# Mutating an antibody Fv against a Methylomonas prophage regulator

A lysine in the short loop between two helices was the landmark of this site, with a mix of nonpolar and charged side chains along the helices on either side. The target was the Prophage CP4-57 regulatory protein from Methylomonas, possibly just one domain of it.

Target sequence: MAKNIIMLLRFAAASEATGRPRTSFYRAIKAGLLPPPIKIGEASAWPSNEIEIINKAFIAGKSELEIKQLVSDLVAARAHAA

Starting Fv: VH: QVQLQQSRAELARPGASVKMSCKASGYTYNYLTMQWVKQRPGQALEWIGYIFPELDVAKNNQKFKDKATLTADKSSSTAYMQLSSLTSDDSAVYYCARRHNQQYYWGQGTTLTVSS VL: DIVLTQSPAILSVTPGDSVSLSCRASQSVSEFLHWYQQRSHESPRLLITYTKVQASGIPSRFSGNGSGTDFTLNINSVETEDFGMYFCQQSLAMLGTFGGGTKLEIK

The two are predicted to dock like this:
Amino acid sequence: MAKNIIMLLRFAAASEATGRPRTSFYRAIKAGLLPPPIKIGEASAWPSNEIEIINKAFIAGKSELEIKQLVSDLVAARAHAA
Amino acid sequence: QVQLQQSRAELARPGASVKMSCKASGYTYNYLTMQWVKQRPGQALEWIGYIFPELDVAKNNQKFKDKATLTADKSSSTAYMQLSSLTSDDSAVYYCARRHNQQYYWGQGTTLTVSS
Amino acid sequence: DIVLTQSPAILSVTPGDSVSLSCRASQSVSEFLHWYQQRSHESPRLLITYTKVQASGIPSRFSGNGSGTDFTLNINSVETEDFGMYFCQQSLAMLGTFGGGTKLEIK
């Protein structure tokens, strides 16, 4: 299926997409299992493609160490997304 | 079975450019980076950079910023590295490598010889 | 840049000896430290990933430990096929960070 436009998800949409309520969602960010948000003005958002990639890694049964490595890679990749 | 097949050995003159390839096969998980590594004879492994094809992102070690250009063709599952302005210091074996399922798969290496 | 320093540069042993190889990082790499074996004229082979997780198909005589900045590869009862080069690599920063290697050679 062709990819859609990358969406910048606010917390409610990102929380739903990951299946994590607020406490679990932010705990996952602190643990390195979800990426930190980007800022749109003062608002926080999460790129939908990053969430999708991370979700697929969880579905594929990747270990927590592999997920932390993936999140580190995704955040590093932001610096080169022009 | 996972396989990374690299292109043939290259012989080049100083100042030229070469482009080498790394074709991936044998797995279904597609959200993986491809790493490029240099090794001169008897020397340590040196990280060149990576490409993340699904994000269309590449990043080089600062040392290789103006030396190596990393690209990929997702339809053929092939990654490419172009080395420019070749000098004798570029003579080395170049590996592609990819992490998958707690393994790090390596290509067989492409030997580049730069001679006057 | 994160510098990985391996020691010793050369380690001469008799088959059956148990040995430890050291890798020290100039700053914390958390758990993202990996060990490779490279025999002459071969591609590197992953032994240990994420400090202590054995890669698929690696004999139990290889083990890893450490954290942050100090890491160790252990080889219990060295076998003749174990001689060669050993490298550490960190993946936290993704910027050009392999150790210089330890050569394991027969005494």
């Amino acid at each position: 299926m062709a990819k859609n436009i990358i969406m910048l998800l606010r917390f409610a949409a990102a929380s739903e997409a990951t299946g994590r309520p607020r406490t679990s969602f932010y705990r996952a960010i602190k643990a390195g299992l979800l990426p930190p948000p980007i800022k749109i003005g003062e608002a926080s958002a999460w790129p939908s493609n990053e969430i999708e990639i991370i979700n697929k890694a969880f579905i594929a049964g990747k270990s927590e160490l592999e997920i932390k490595q993936l999140v580190s890679d995704l955040v590093a990749a932001r610096a080169h997304a022009a | 079975q996972v396989q990374l097949q690299q292109s043939r050995a290259e012989l080049a003159r100083p100042g030229a450019s070469v482009k080498m390839s790394c074709k991936a096969s044998g797995y279904t998980y597609n959200y993986l980076t491809m790493q490029w590594v240099k090794q001169r004879p008897g020397q340590a492994l040196e990280w060149i950079g990576y490409i993340f094809p699904e994000l269309d992102v590449a990043k080089n070690n600062q040392k290789f910023k103006d030396k190596a250009t990393l690209t990929a063709d997702k339809s053929s599952s092939t990654a490419y590295m172009q080395l420019s302005s070749l000098t004798s210091d570029d003579s080395a074996v170049y590996y592609c490598a990819r992490r998958h399922n707690q393994q790090y798969y390596w290509g067989q290496g492409t030997t580049l010889t730069v001679s006057s | 840049d994160i510098v990985l320093t391996q020691s010793p540069a050369i380690l001469s042993v008799t088959p059956g000896d148990s040995v430890s190889l050291s890798c020290r990082a100039s700053q914390s790499v958390s758990e993202f430290l990996h060990w490779y074996q490279q025999r002459s004229h071969e591609s590197p082979r992953l032994l240990i990933t994420y400090t202590k997780v054995q890669a698929s198909g690696i004999p139990s005589r290889f083990s890893g430990n450490g954290s942050g900045t100090d890491f160790t590869l252990n080889i219990n009862s060295v076998e003749t096929e174990d001689f060669g080069m050993y490298f550490c690599q960190q993946s936290l920063a993704m910027l050009g960070t392999f150790g210089g290697g330890t050569k394991l050679e027969i005494k």

All structures here were predicted, and the outcomes were computed from their interfaces rather than measured. Numbering runs sequentially along each chain, without an antibody scheme.

In the starting model, heavy-chain Y29 and N101 met that lysine, target K62. Other heavy-chain residues reached target I53, K56, E66, L74, A77 and H80, while the light chain lay along the helix from L65 to D73. Each step was built on and compared with the best design so far, called the reference.

## 1. Light-chain Y50L

Light-chain Y50L, in CDR-L2, ranked lower than the starting design. The tyrosine had rested against target L65, E66 and Q69, whereas the leucine variant could not be placed reliably on the target. A broad ring probably covered this part of the helix better than a branched aliphatic group could.

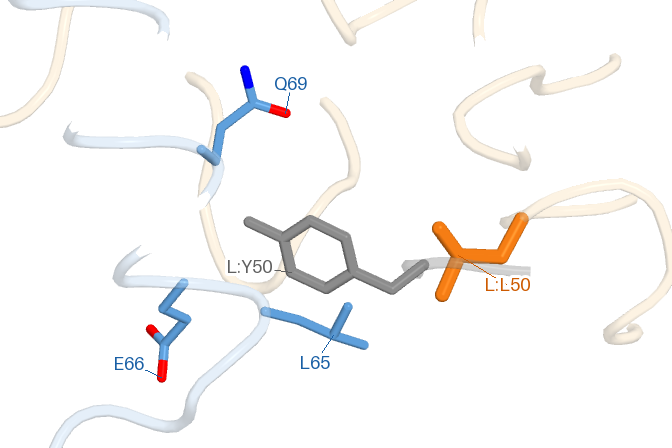
Light-chain Y50L is shown with the old side chain in gray, the new one in orange, and target L65, E66 and Q69 in blue. The close-ups each come from a single predicted structure, whose polar contacts are dashed; some don't hold up in repeat predictions, and the text doesn't count them.

## 2. Light-chain V53W

The calculation disfavored light-chain V53W, also in CDR-L2. Valine had only grazed target L65, and with tryptophan the predicted binding arrangement became uncertain. The indole may have been too bulky for this edge of the interface, although there were no dependable contacts to confirm that.

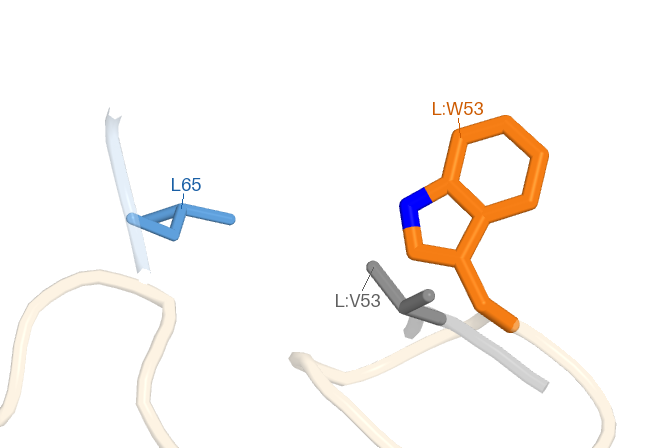
Light-chain V53W appears beside target L65, with the variant superimposed on the earlier design's pose.

## 3. Light-chain A93G

Light-chain A93G, in CDR-L3, outperformed the starting design in silico and became the reference. Alanine had made no consistent target contact, but glycine formed a backbone hydrogen bond to target S72. Heavy-chain H100 also gained a hydrogen bond to target K62. Glycine allows backbone angles that other residues resist, which may have let the loop settle against the helix.

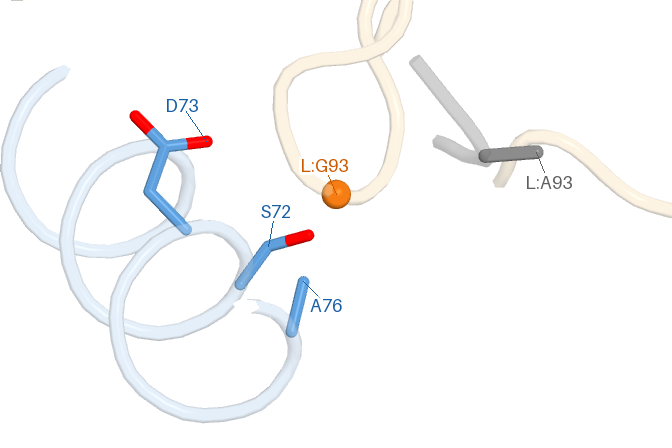
Light-chain A93G is drawn with target S72, D73 and A76, with the old binder overlaid on the new pose.

## 4. Heavy-chain Y29F

Heavy-chain Y29F, in CDR-H1, was predicted to be harmful. In the reference, the tyrosine lay against target K56, A57, A60 and K62. Phenylalanine held none of these contacts consistently, and the bond from heavy-chain H100 to target K62 disappeared too. Since the two side chains differ only by a hydroxyl, that group probably helped position the ring.

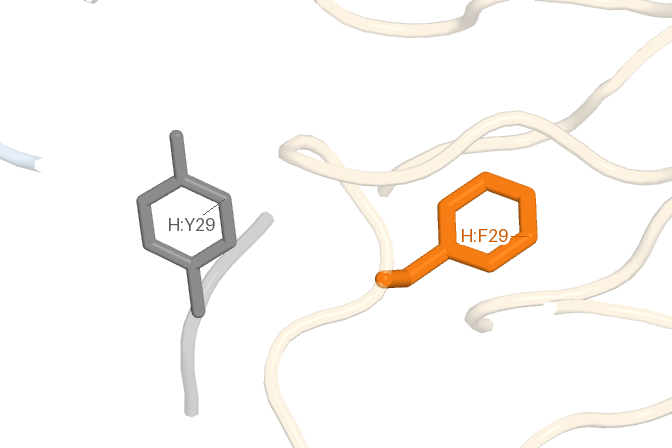
Heavy-chain Y29F is shown with the old binder overlaid on the new pose and no target residue near enough to draw.

## 5. Heavy-chain R99K

Heavy-chain R99K, in CDR-H3, ranked far lower than the reference. Arginine had only brushed target Q69, and lysine found no regular partner on the target. So small a contact change did not explain so large a drop. Both residues are positive, so arginine's flat, hydrogen-bonding guanidinium group may have mattered for the shape of the loop.

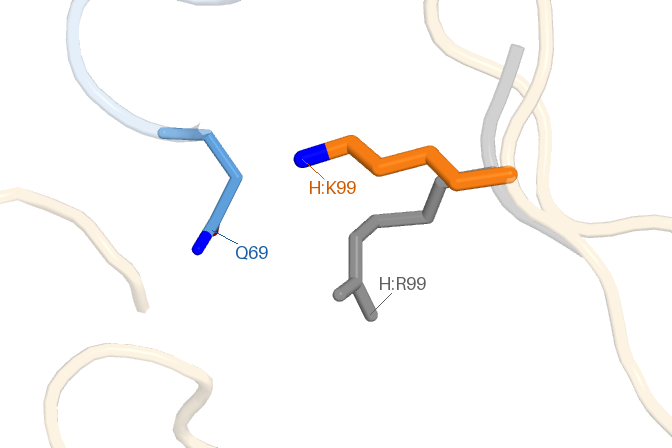
Heavy-chain R99K is pictured near target Q69.

## 6. Light-chain M94A

The calculation favored light-chain M94A, and this CDR-L3 mutation was carried forward with A93G. Methionine had touched target D73, A76 and A77 and made a backbone hydrogen bond to D73. Alanine kept both interactions with D73 and gave up the others. Reduced contact did not itself explain the gain, but a long, flexible side chain may have cost more to accommodate than it contributed.

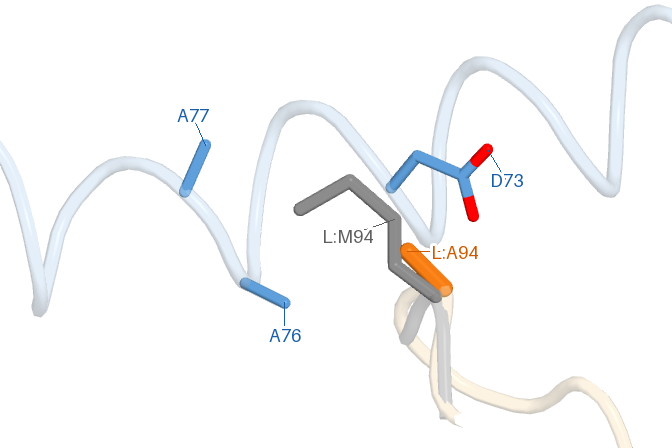
Light-chain M94A is shown alongside target D73, A76 and A77.

## 7. Heavy-chain F52M

Heavy-chain F52M, in CDR-H2, was predicted to be harmless, ranking about level with the reference. Phenylalanine had sat against target L70 and L74, while methionine met D73 and A77 instead. Heavy-chain H100 lost its hydrogen bond to target K62. The new packing apparently made up for the losses, but with no advantage the mutation was not kept.

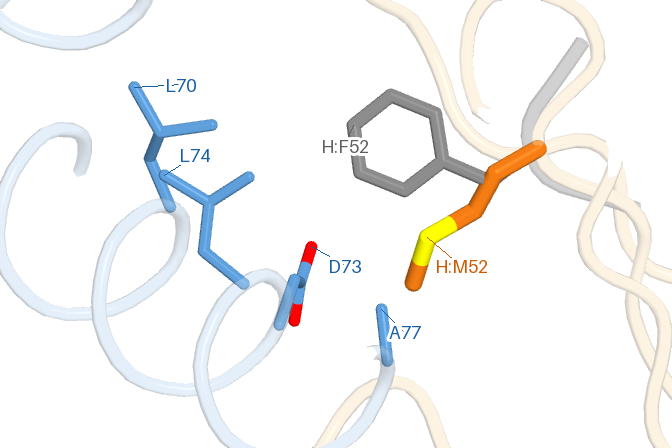
Heavy-chain F52M appears among target L70, D73, L74 and A77.

## 8. Heavy-chain Y31R

Heavy-chain Y31R, in CDR-H1, underperformed badly in silico. Tyrosine had leaned on target I53 and K56 and hydrogen-bonded to K56, while the arginine variant gave no trustworthy model of the complex. A tyrosine can cover a lysine's carbon chain and accept a hydrogen bond from its amine. Arginine would instead bring a second positive charge, a likely mismatch.

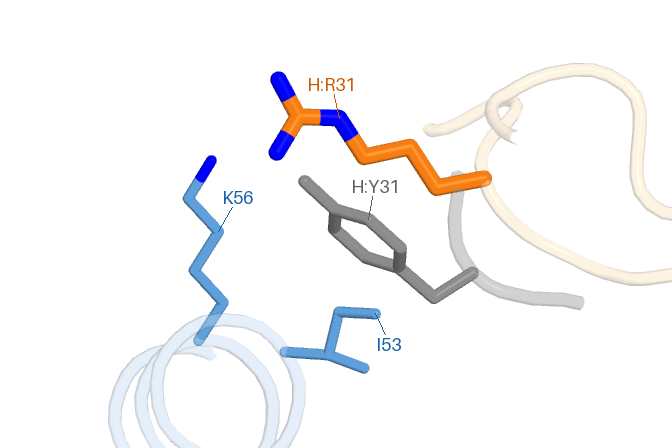
Heavy-chain Y31R is drawn with target I53 and K56, with the variant superimposed on the earlier design's pose.

## 9. Heavy-chain Y50R

Heavy-chain Y50R, in CDR-H2, was strongly disfavored by the calculation. Tyrosine had made only glancing contact with target H80, and arginine did no more with D73. Elsewhere, heavy-chain Y29, K59 and Q102 lost their packing against target A57, H80 and E66, respectively, while heavy-chain E54 picked up target I53 and light-chain Y50 picked up target E66. Such scattered changes suggested that the ring had supported the arrangement of the binding loops.

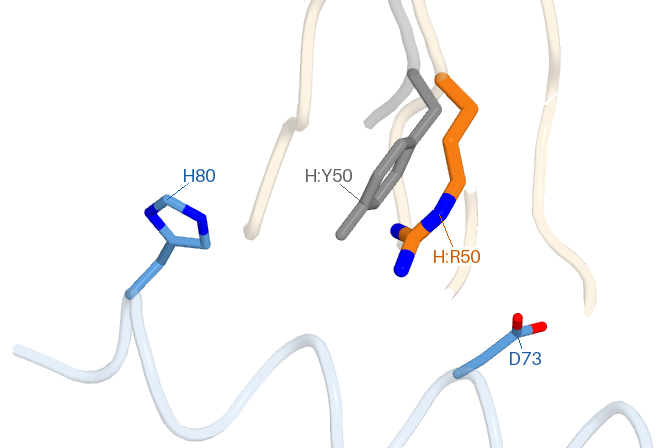
Heavy-chain Y50R is pictured with target D73 and H80.

## 10. Light-chain A94V

With light-chain A94V, the design ranked lower. Valine still touched target D73 but lacked alanine's backbone hydrogen bond to it. Gains elsewhere did not compensate: heavy-chain K59 hydrogen-bonded to target H80, and heavy-chain R99 met target Q69 and formed a salt bridge with D73. Valine branches right next to the backbone and may have hindered the loop's approach. As in step 6, the smaller residue was preferred.

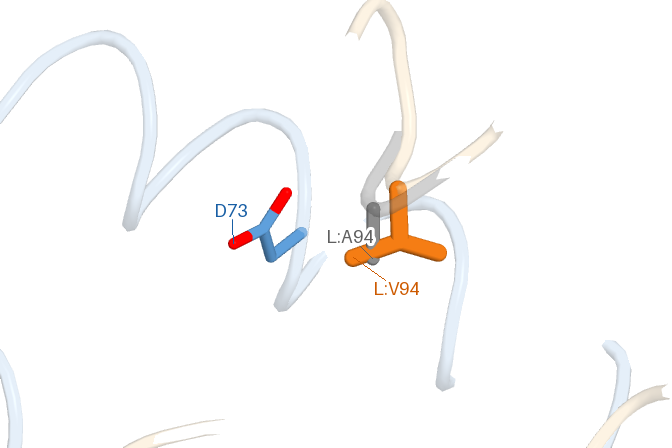
Light-chain A94V is shown next to target D73.

## 11. Heavy-chain H100D

Heavy-chain H100D, in CDR-H3, was predicted to be helpful and joined the two light-chain mutations in the reference. Histidine's hydrogen bond to target K62 became a salt bridge, and heavy-chain Y29 gained a hydrogen bond to the backbone of target I53. The aspartate also sat near the negative charge of target E66, but pairing with the lysine seemed to outweigh any repulsion.

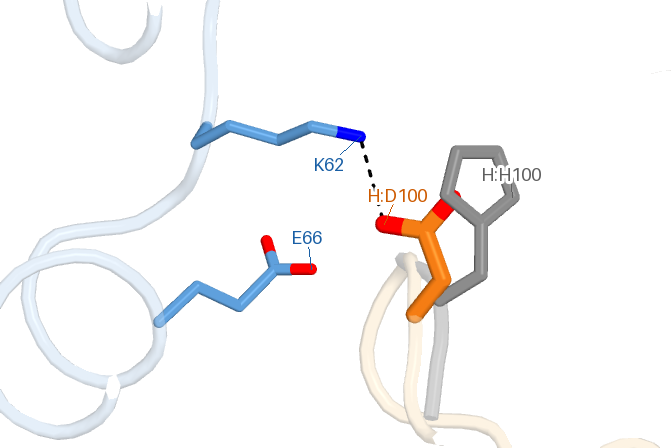
Heavy-chain H100D appears with target K62 and E66.

## 12. Heavy-chain Y31R

Repeated on the updated reference, heavy-chain Y31R again ranked far lower. This time the contacts could be read: arginine lay against target K56, putting like charges together, and lacked tyrosine's hydrogen bond to K56 and its contact with I53. Heavy-chain Q102 also lost its packing and backbone hydrogen bond with target E66. New contacts from heavy-chain F52, E54 and L55 to target D73, I53 and L74, respectively, did not rescue the design.

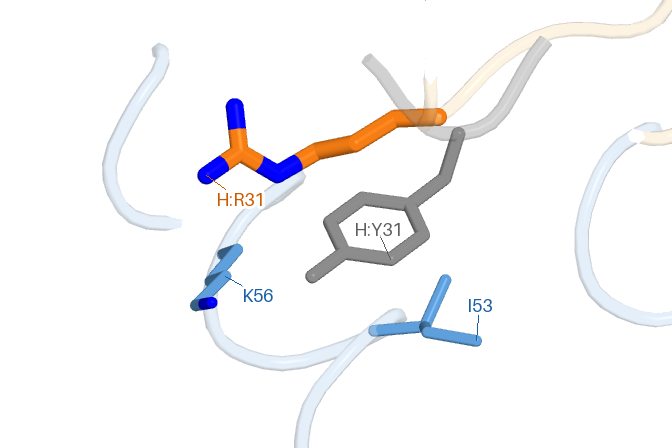
Heavy-chain Y31R is shown beside target I53 and K56.

## 13. Heavy-chain Y31K

The calculation heavily disfavored heavy-chain Y31K. Where tyrosine had engaged target I53 and K56, lysine left the Fv without a convincing placement. Both positive replacements had now fared poorly, consistent with repulsion from target K56. Each also removed the ring and hydroxyl, however, so charge was not isolated as the cause.

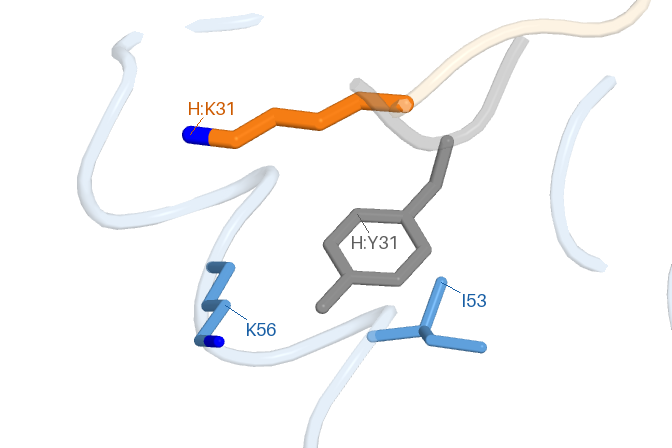
Heavy-chain Y31K is drawn near target I53 and K56, with the variant superimposed on the earlier design's pose.

## 14. Light-chain G93R

Light-chain G93R was predicted to be very harmful. Glycine's backbone hydrogen bond to target S72 vanished, and arginine made no lasting contact in return. Light-chain F32 lost its contact with target S72, while heavy-chain D100 and Q102 drew back from target E66. Together with step 3, this suggested that the loop needed glycine's flexibility or its lack of a side chain.

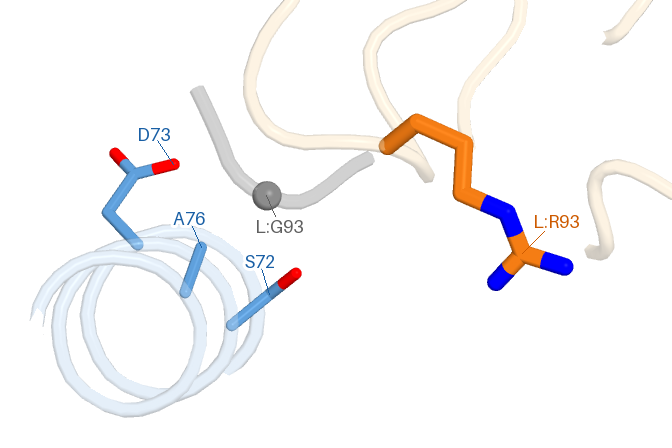
Light-chain G93R is pictured with target S72, D73 and A76.

## 15. Light-chain Y50P

Light-chain Y50P underperformed the reference in silico. Tyrosine had spanned target L65 and Q69, but proline reached only L65, and light-chain E31 lost its own contact with that leucine. As in step 1, removing the aromatic surface was a plausible cause, and proline may also have constrained the backbone.

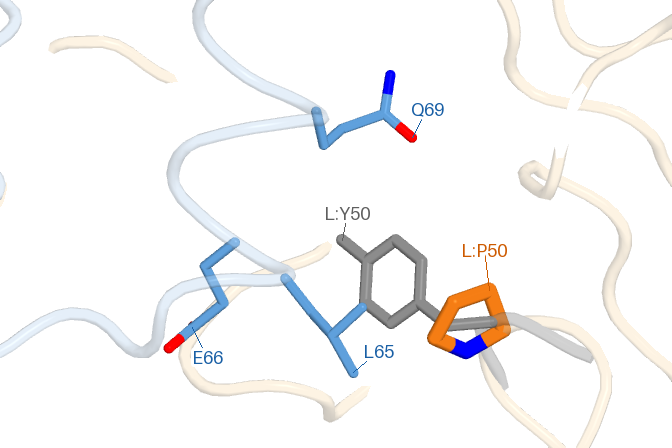
Light-chain Y50P appears alongside target L65, E66 and Q69.

## The final design

The best design combined heavy-chain H100D with light-chain A93G/M94A. It ranked far higher than the start, and its interface was predicted with confidence.

Final Fv: VH: QVQLQQSRAELARPGASVKMSCKASGYTYNYLTMQWVKQRPGQALEWIGYIFPELDVAKNNQKFKDKATLTADKSSSTAYMQLSSLTSDDSAVYYCARRDNQQYYWGQGTTLTVSS VL: DIVLTQSPAILSVTPGDSVSLSCRASQSVSEFLHWYQQRSHESPRLLITYTKVQASGIPSRFSGNGSGTDFTLNINSVETEDFGMYFCQQSLGALGTFGGGTKLEIK

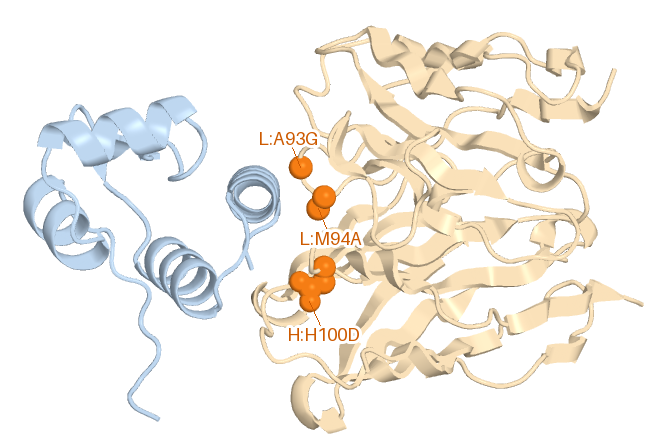
The whole final complex is shown with the target in pale blue, the binder in pale orange, and the side chains that differ from the start as orange spheres.

## What this target wanted from a binder

On the heavy chain, the predictions favored aspartate at 100 to pair with target K62, and tyrosines at 29 and 31 to combine packing with hydrogen bonds around target I53 and K56. Heavy-chain position 52 accepted either phenylalanine or methionine.

On the light chain, they favored tyrosine at 50 over target L65 and Q69, plus glycine at 93 and alanine at 94, small residues that made backbone hydrogen bonds to target S72 and D73. Light-chain E31, F32 and S91 and heavy-chain V57, N101 and Q102 also carried the modelled interface, but were never varied.

The calculations argued against positive residues at heavy-chain 31, larger side chains at light-chain 93 and 94, and loss of the aromatic ring at light-chain 50. They also favored keeping heavy-chain Y50 and R99, which hardly touched the target yet whose tested replacements ranked far lower.